Target, the UPF0235 protein AKJ09_03430 from Myxococcota: MKLVEKDGAVRIEVHAKPRAKKSRIVGIRGDAVEVSLAAPPVDGAANEELVRTLAKVLDVAKRQIQFVRGEGSRTKLLSVTGLSADEIALKLTRATES

Starting antibody Fv, with each chain numbered sequentially: VH: EVQLQESGAELMKPGASVKISCKATGYTFSHSRMEWIKQRPGHSLEWIGEISLDGDIIYYNEKVKGKVTFTADASSNTAYMQLSSLTSEDSAVYYCARLYGSHSYWGQGTTLTVSS VL: DIELTQSPATLSVTPGDSVSLSCRASQSVEFGVHWYQQKSHESPRLLIKYVSSSLSGIPSRFSGSGSGTDFTLSINSVETEDFGVYFCQQVYKIPPTFGGGTKLDIK

Structure prediction before any mutation:
């Protein structure tokens, strides 16, 4: 998993897997975090569920999570404010063990 | 500014159950995470577990499985911890806590005394 | 569970002294260590997260260092308000465990 600090935020590469039964952090694959989403593969719905899922796992407000690019793609780059890269890495790794 | 207010001190008999509350005021969001910490007199701190205020995420320390139940009410921003089948080992101060950003917020502590 | 051993158990100092408090983990916790202060009859207060990141409002005389298994909280020029018990906590694995504490007493 590669976390990049830029402009007061931490950037995260995410691989989204819609149409899942449960929204959760599935695993860490190379530089990216795999996230399953209990939402249809319509970009608006899947994107909202992705933000909701990450906000819960990271314990941040949804507004602290923004898309940098890839809103219409399964491979997305997101930014998170209010947490360090170490905090994010720990919380994401712990979430794969649940 | 976030403040955490716990319920008051409890004097209980062995075998009873008790429910301790922790109400958050100030900035919160529906999935805010709340932790519970136990401290027996003269002992260190012990992590009991955590719950999100929307109830979706709950983790217990394995040592307290069967003893402790977490619930929460997002509409009132209140987390609850119920302890069952009380023994003298449950006599302690119980804290709720929230780490958010560069701030750590703690309840004032709830003293539970279990005596016959 | 990961055990944390704090030393010394008690440290008696005069205001103005500089001190270091030790925390040793039973296995590597990488940078997953927090430091807390608890004054008599008060709730704990988080001073430093992830080894060296100070929380808002924490005096600059508090600093943290270390990695892996060995961690240190340093207090440069202890003030009278600093007396109390200091705990380290590992947050690397569930359950997050605490050390036994170091009591900082006035000499």

All structures and binding outcomes here are predictions from computer models, not measurements.

## Trial 1: VH 34

Q: What does M to F at position 34 of VH, in CDR-H1, do to the starting design?

A: Predicted binding is essentially unchanged. Neither side chain holds a contact with the target, and although neighbouring VH R33 stops packing against target D59, this has little apparent cost. The starting design remains the parent, the best design so far and the basis for the next trial.

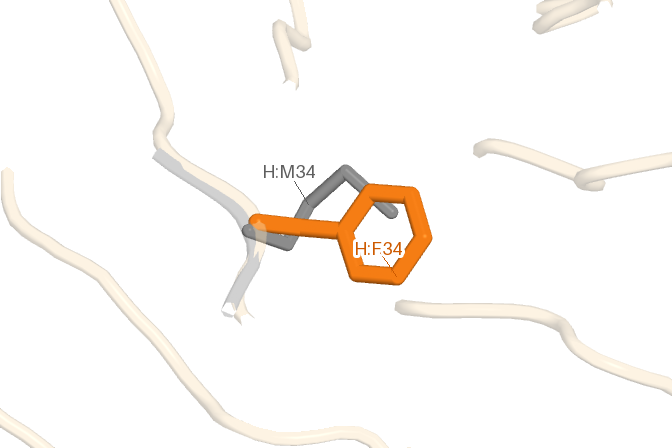
M to F at VH position 34, with the old side chain gray and the new one orange; target residues, blue in close-ups, are too distant to appear. The close-ups each come from a single predicted structure, whose polar contacts are dashed; the text goes by what most predictions agree on, which may be fewer bonds.

## Trial 2: VH 33

Q: How does R to K at position 33 of VH, in CDR-H1, fare?

A: Predicted binding is sharply reduced, so R33 stays. In the parent it hydrogen-bonds to the backbone of target K56, lies against target D59 and bonds to D59 through its own backbone. The variant cannot be placed reliably on the target. Lysine keeps the charge, so arginine's reach and multiple hydrogen-bond donors probably matter.

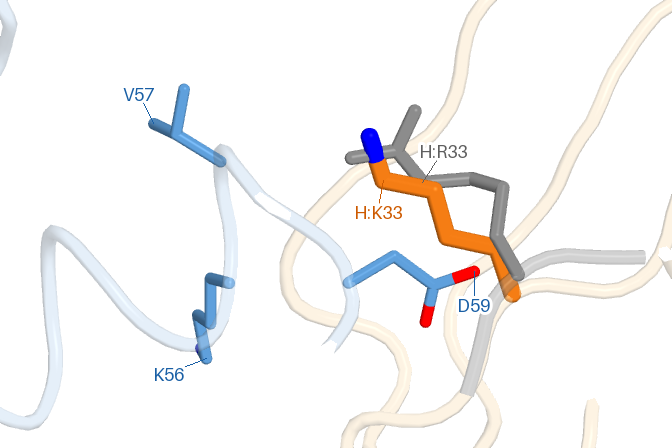
R to K at VH position 33, with target K56, V57 and D59.

## Trial 3: VH 56, 59 and 100

Q: What happens when VH takes D to Y at position 56 and Y to I at position 59 in CDR-H2, plus Y to K at position 100 in CDR-H3?

A: The variant is expected to be a much weaker binder and is dropped. In the parent, VH D56 forms a salt bridge with target K56, while VH Y59 and Y100 hydrogen-bond to target S98 and Q64, respectively. The variant's pose is uncertain, and no single mutation can be blamed.

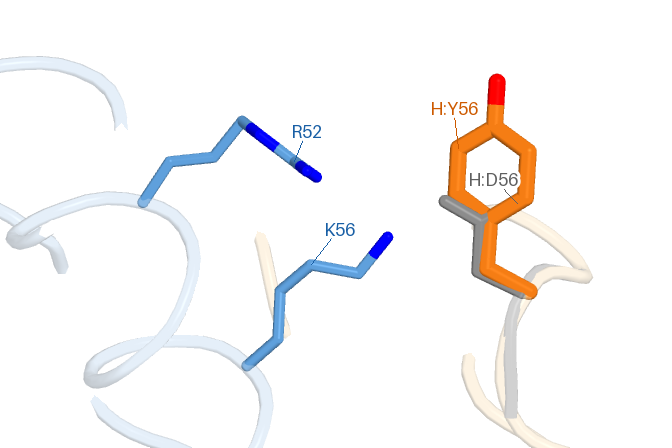
D to Y at VH position 56, overlaid on the parent's pose, with target R52 and K56.

## Trial 4: VH 100

Q: What about Y to F at position 100 of VH alone?

A: Predicted binding is about the same, and the parent stays. Removing the hydroxyl removes the hydrogen bond to target Q64, leaving a ring that only grazes target D59, V60 and Q64. That bond seems to contribute little.

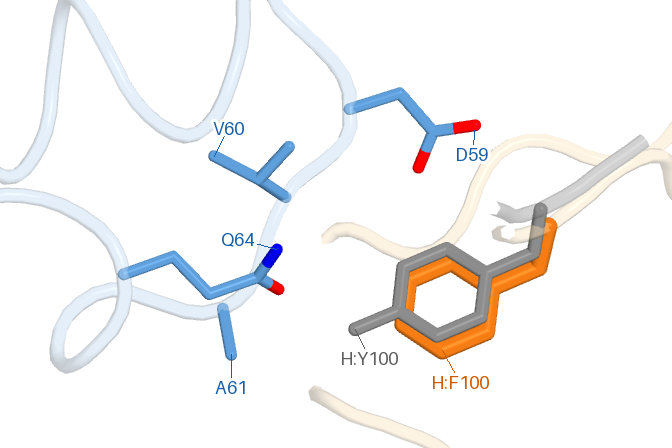
Y to F at VH position 100, with target D59, V60, A61 and Q64.

## Trial 5: VH 98

Q: How does the design respond to R to F at position 98 of VH, in CDR-H3?

A: The modelled interface deteriorates severely, so R98 is retained. It forms a salt bridge with target D59, which an uncharged ring cannot do. That loss is a likely cause, though the variant has no dependable pose to inspect.

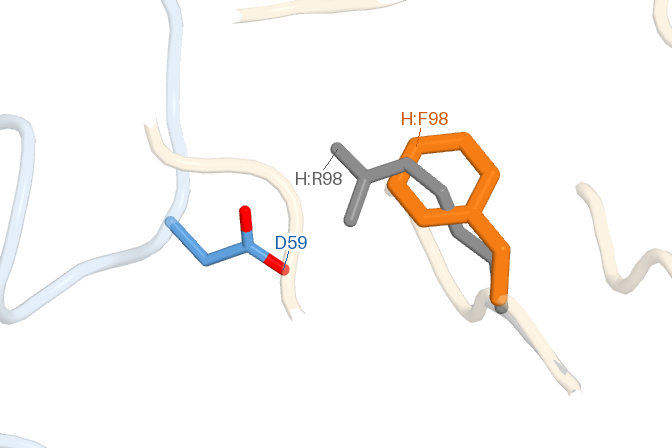
R to F at VH position 98, overlaid on the parent's pose, with target D59.

## Trial 6: VH 29, 31 and 100

Q: What if VH combines F to Y at position 29 and H to R at position 31, both in CDR-H1, with Y to Q at position 100?

A: Predicted binding is greatly reduced, and the set is discarded. In the parent, VH F29 rests on target D59, V60 and A61. VH H31 fits against target A55 and K56 and hydrogen-bonds to the backbone of A55 and V60. A long arginine may not suit that site, but three mutations and an unresolved pose leave the cause open.

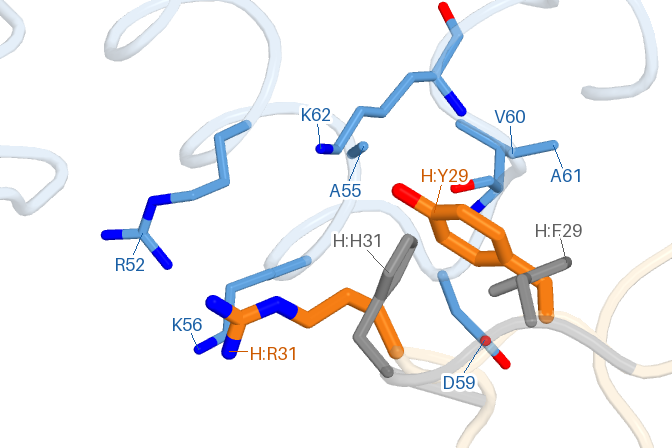
H to R at VH position 31 and F to Y at position 29, overlaid on the parent's pose, with target residues including A55, K56, D59, V60 and A61.

## Trial 7: VH 28, 29 and 100

Q: What comes of T to I at position 28, F to S at position 29 and Y to S at position 100, all in VH?

A: This is expected to be a weaker binder, and the parent stands. Position 28, in CDR-H1, has no stable target contact before or after. Neither serine has one either, so the packing on target D59, V60 and A61 and the bond to target Q64 disappear. Since that bond seems dispensable in trial 4, the lost packing is the likelier cause.

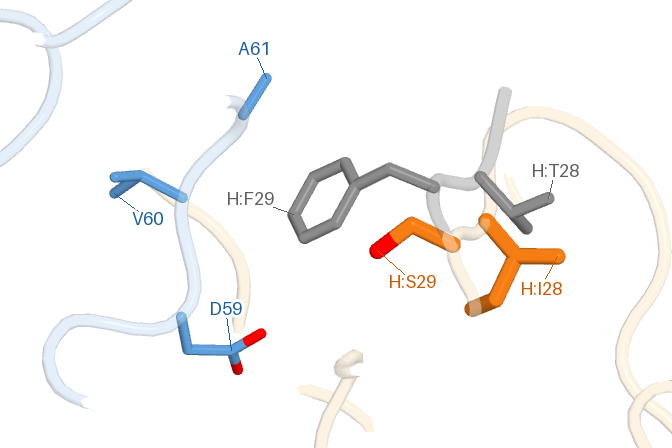
F to S at VH position 29 and T to I at position 28, with target D59, V60 and A61.

## Trial 8: VH 32 and 33, VL 92

Q: How do S to T at position 32 and R to K at position 33 of VH fare alongside Y to F at position 92 of VL, in CDR-L3?

A: The modelled interface deteriorates badly, and none is kept. In the parent, VH S32 only brushes target D59, as VL Y92 does target L90 and R94. No trustworthy pose emerges for the variant, but trial 2 suggests that losing VH R33 could be enough to explain the result.

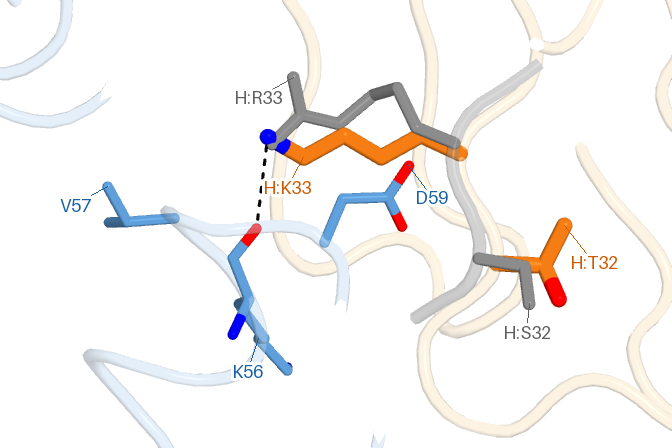
R to K at VH position 33 and S to T at position 32, with target K56, V57 and D59.

## Trial 9: VH 29

Q: What is the effect of F to W at position 29 of VH?

A: Predicted binding is strongly reduced, and the mutation is dropped. Phenylalanine covers target D59, V60 and A61, whereas tryptophan retains only A61. The larger ring system apparently cannot settle against this target loop in the same way.

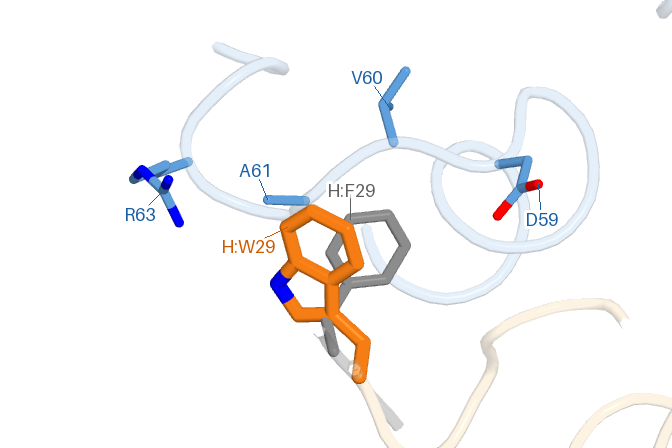
F to W at VH position 29, with target D59, V60, A61 and R63.

## Trial 10: VH 98

Q: And R to P at position 98 of VH?

A: The variant is expected to be a far weaker binder, so the parent stays. Its placement is uncertain, but proline, like phenylalanine, cannot form the salt bridge with target D59. It may also distort the base of CDR-H3.

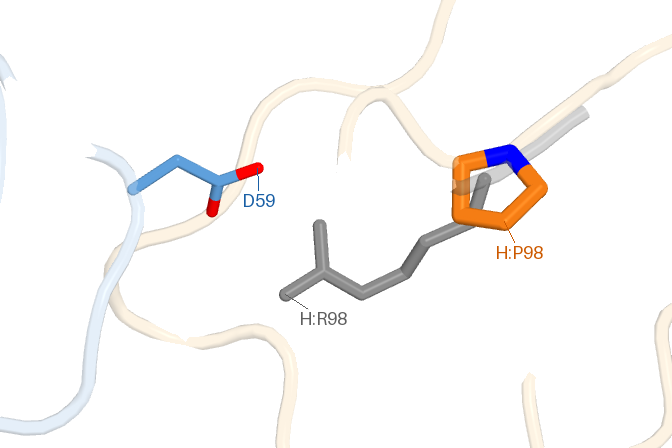
R to P at VH position 98, overlaid on the parent's pose, with target D59.

## Trial 11: VH 100

Q: Where does Y to W at position 100 of VH lead?

A: Predicted binding is reduced, and tryptophan is not adopted. It trades the hydrogen bond to target Q64 for one to the backbone of target D59. Phenylalanine also loses the Q64 bond with no clear penalty, so the extra bulk is the more plausible problem.

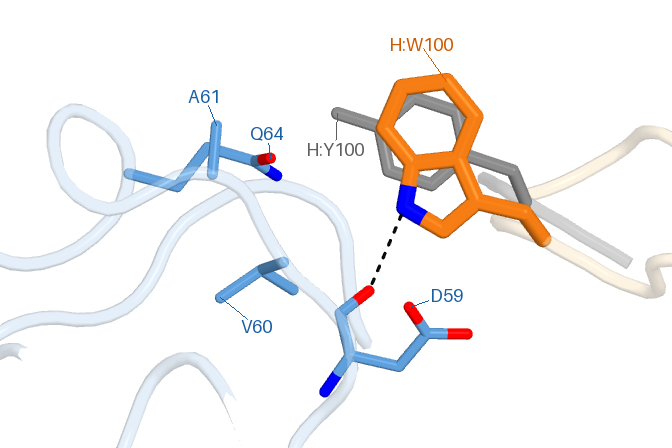
Y to W at VH position 100, with target D59, V60, A61 and Q64.

## Trial 12: VH 28

Q: What does T to I at position 28 of VH do by itself?

A: Predicted binding is improved, and this variant becomes the parent. Neither the polar threonine nor the hydrophobic isoleucine engages the target consistently, so the contacts do not explain the gain.

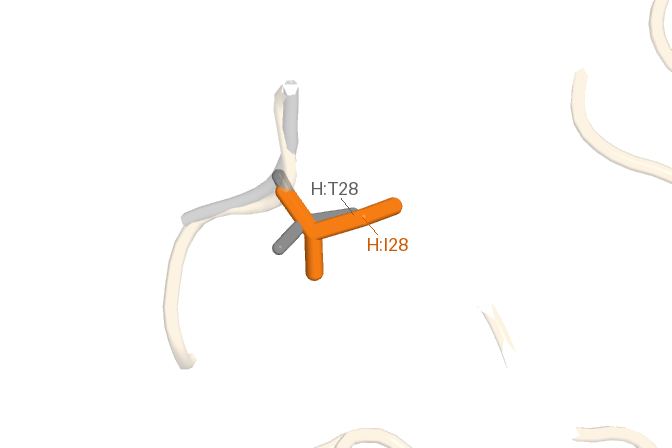
T to I at VH position 28, with no target residue near enough to draw.

## Trial 13: VL 31

Q: How does F to Y at position 31 of VL, in CDR-L1, compare with the parent?

A: Predicted binding is effectively unchanged, and VL F31 stays. The phenylalanine has no lasting target contact, whereas tyrosine lies against target D86 and L90, and VL Y92 also settles onto L90. Extra contacts do not necessarily bring a predicted gain.

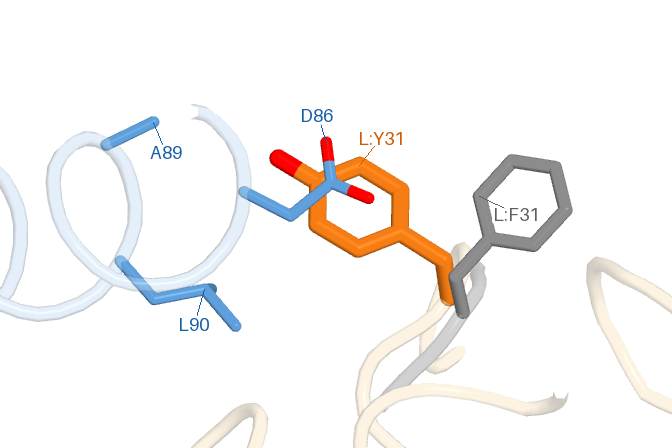
F to Y at VL position 31, with target D86, A89 and L90.

## Trial 14: VH 32, VL 50 and 92

Q: What results from S to N at position 32 of VH, together with Y to M at position 50 (CDR-L2) and Y to F at position 92 of VL?

A: The modelled interface deteriorates, and the parent is retained. VL M50 touches target D86, E87 and L90, where tyrosine packs only against E87, and the other two positions remain marginal. Elsewhere, VH F29 loses its packing on target D59, and VH H31 its bond to the backbone of target A55. That loosening of CDR-H1 may be the cost, though it cannot be assigned to one mutation.

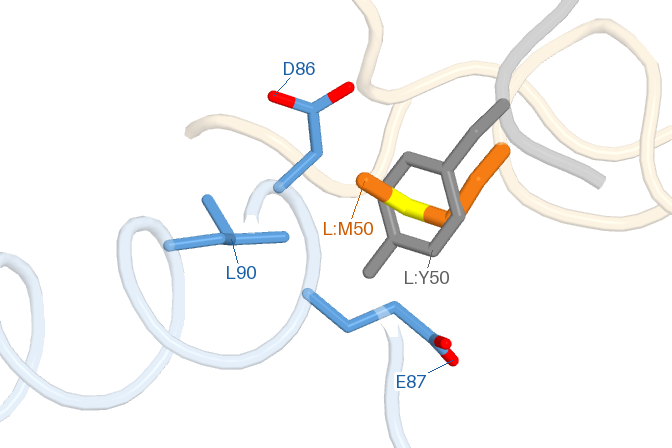
Y to M at VL position 50, with target D86, E87 and L90.

## Trial 15: VH 100

Q: What happens with Y to S at position 100 of VH as the only mutation?

A: The variant is expected to be a stronger binder and becomes the parent. Serine gives up the bond to target Q64, sits against target D59 and hydrogen-bonds to target K91. The VH G101 backbone gains a bond to target E87, while VL Y50 and V91 gain packing on target D86 and L90, respectively. A small polar residue may let the binder sit closer to this helix.

The variant in trial 7 differs from this parent only by serine at VH position 29, which ties that earlier loss to removing the ring.

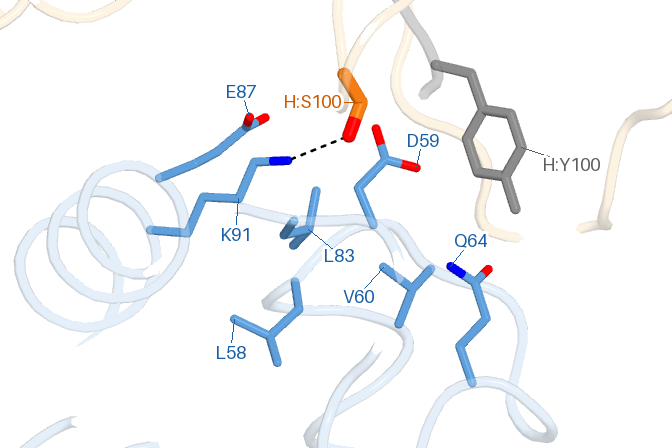
Y to S at VH position 100, with target residues including D59, Q64, E87 and K91.

## Trial 16: VL 31

Q: What does F to Y at position 31 of VL do in this parent?

A: The modelled interface holds about level, and the mutation is left out. This time neither ring keeps a target contact. In both backgrounds, the added hydroxyl seems to matter little.

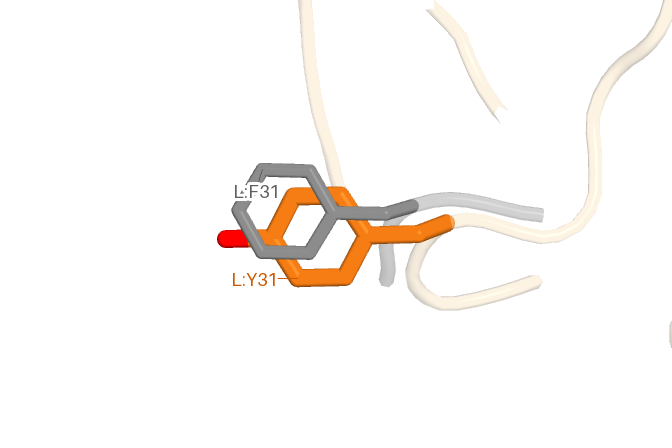
F to Y at VL position 31, with no target residue close enough to show.

## Trial 17: VH 29 and 100, VL 50

Q: How do F to Y at position 29 and S to T at position 100 of VH fare with Y to F at position 50 of VL?

A: The modelled interface improves, and all three are carried forward. VH Y29 keeps the packing on target D59, V60 and A61, adding hydrogen bonds to D59 and to the backbone of D59 and V60. VH T100 stays against target D59 and bonds to it in place of target K91. VL F50 preserves the packing on target D86, E87 and L90, while VH Y27 loses its packing on target R63.

Richer hydrogen bonding around target D59 is a plausible explanation, but no mutation is tested alone. VH Y29 also appears in trial 6, so an unfavorable combination need not rule out each of its members.

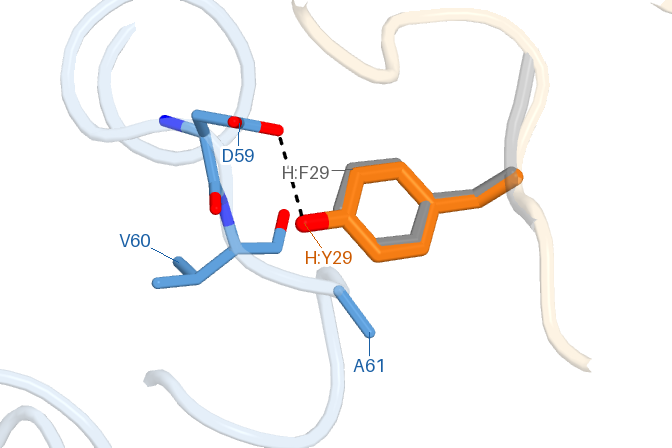
F to Y at VH position 29, with target D59, V60 and A61.

## The resulting design

The best design overall comes from trial 17: VH: EVQLQESGAELMKPGASVKISCKATGYIYSHSRMEWIKQRPGHSLEWIGEISLDGDIIYYNEKVKGKVTFTADASSNTAYMQLSSLTSEDSAVYYCARLTGSHSYWGQGTTLTVSS VL: DIELTQSPATLSVTPGDSVSLSCRASQSVEFGVHWYQQKSHESPRLLIKFVSSSLSGIPSRFSGSGSGTDFTLSINSVETEDFGVYFCQQVYKIPPTFGGGTKLDIK

It is expected to be a much stronger binder than the start. VH carries T to I at position 28, F to Y at position 29 and Y to T at position 100, and VL carries Y to F at position 50.

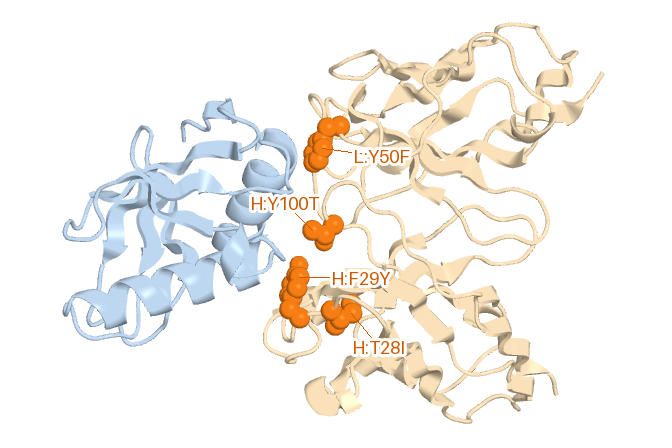
The whole final complex, with the target pale blue, the binder pale orange and the side chains that differ from the start as orange spheres.

## What this target wants

The predictions favor a binder that surrounds target D59 and its loop. That means arginine at VH 98 for the salt bridge, arginine at VH 33 to pack on D59 and bond to the nearby target backbone, and a single aromatic ring at VH 29. At VH 100 they favor a small hydroxyl-bearing side chain, and at VH 28 isoleucine, for reasons the contacts leave open.

On one flank, VH H31 bonds to the target backbone, VH D54 and D56 pair with target K56, and VH Y27 bonds to target R63. On the other, VL K49 and the VH G101 backbone engage target E87, while hydrophobic VL F50, V91 and I94 lie along the helix bearing target L90 and R94. None of these positions is mutated alone, so their individual importance is uncertain.

The predictions argue against replacing either arginine, even with lysine at VH 33, against serine or tryptophan at VH 29, and against tryptophan at VH 100. Around target D59, they favor a close fit and well-placed polar groups over added bulk.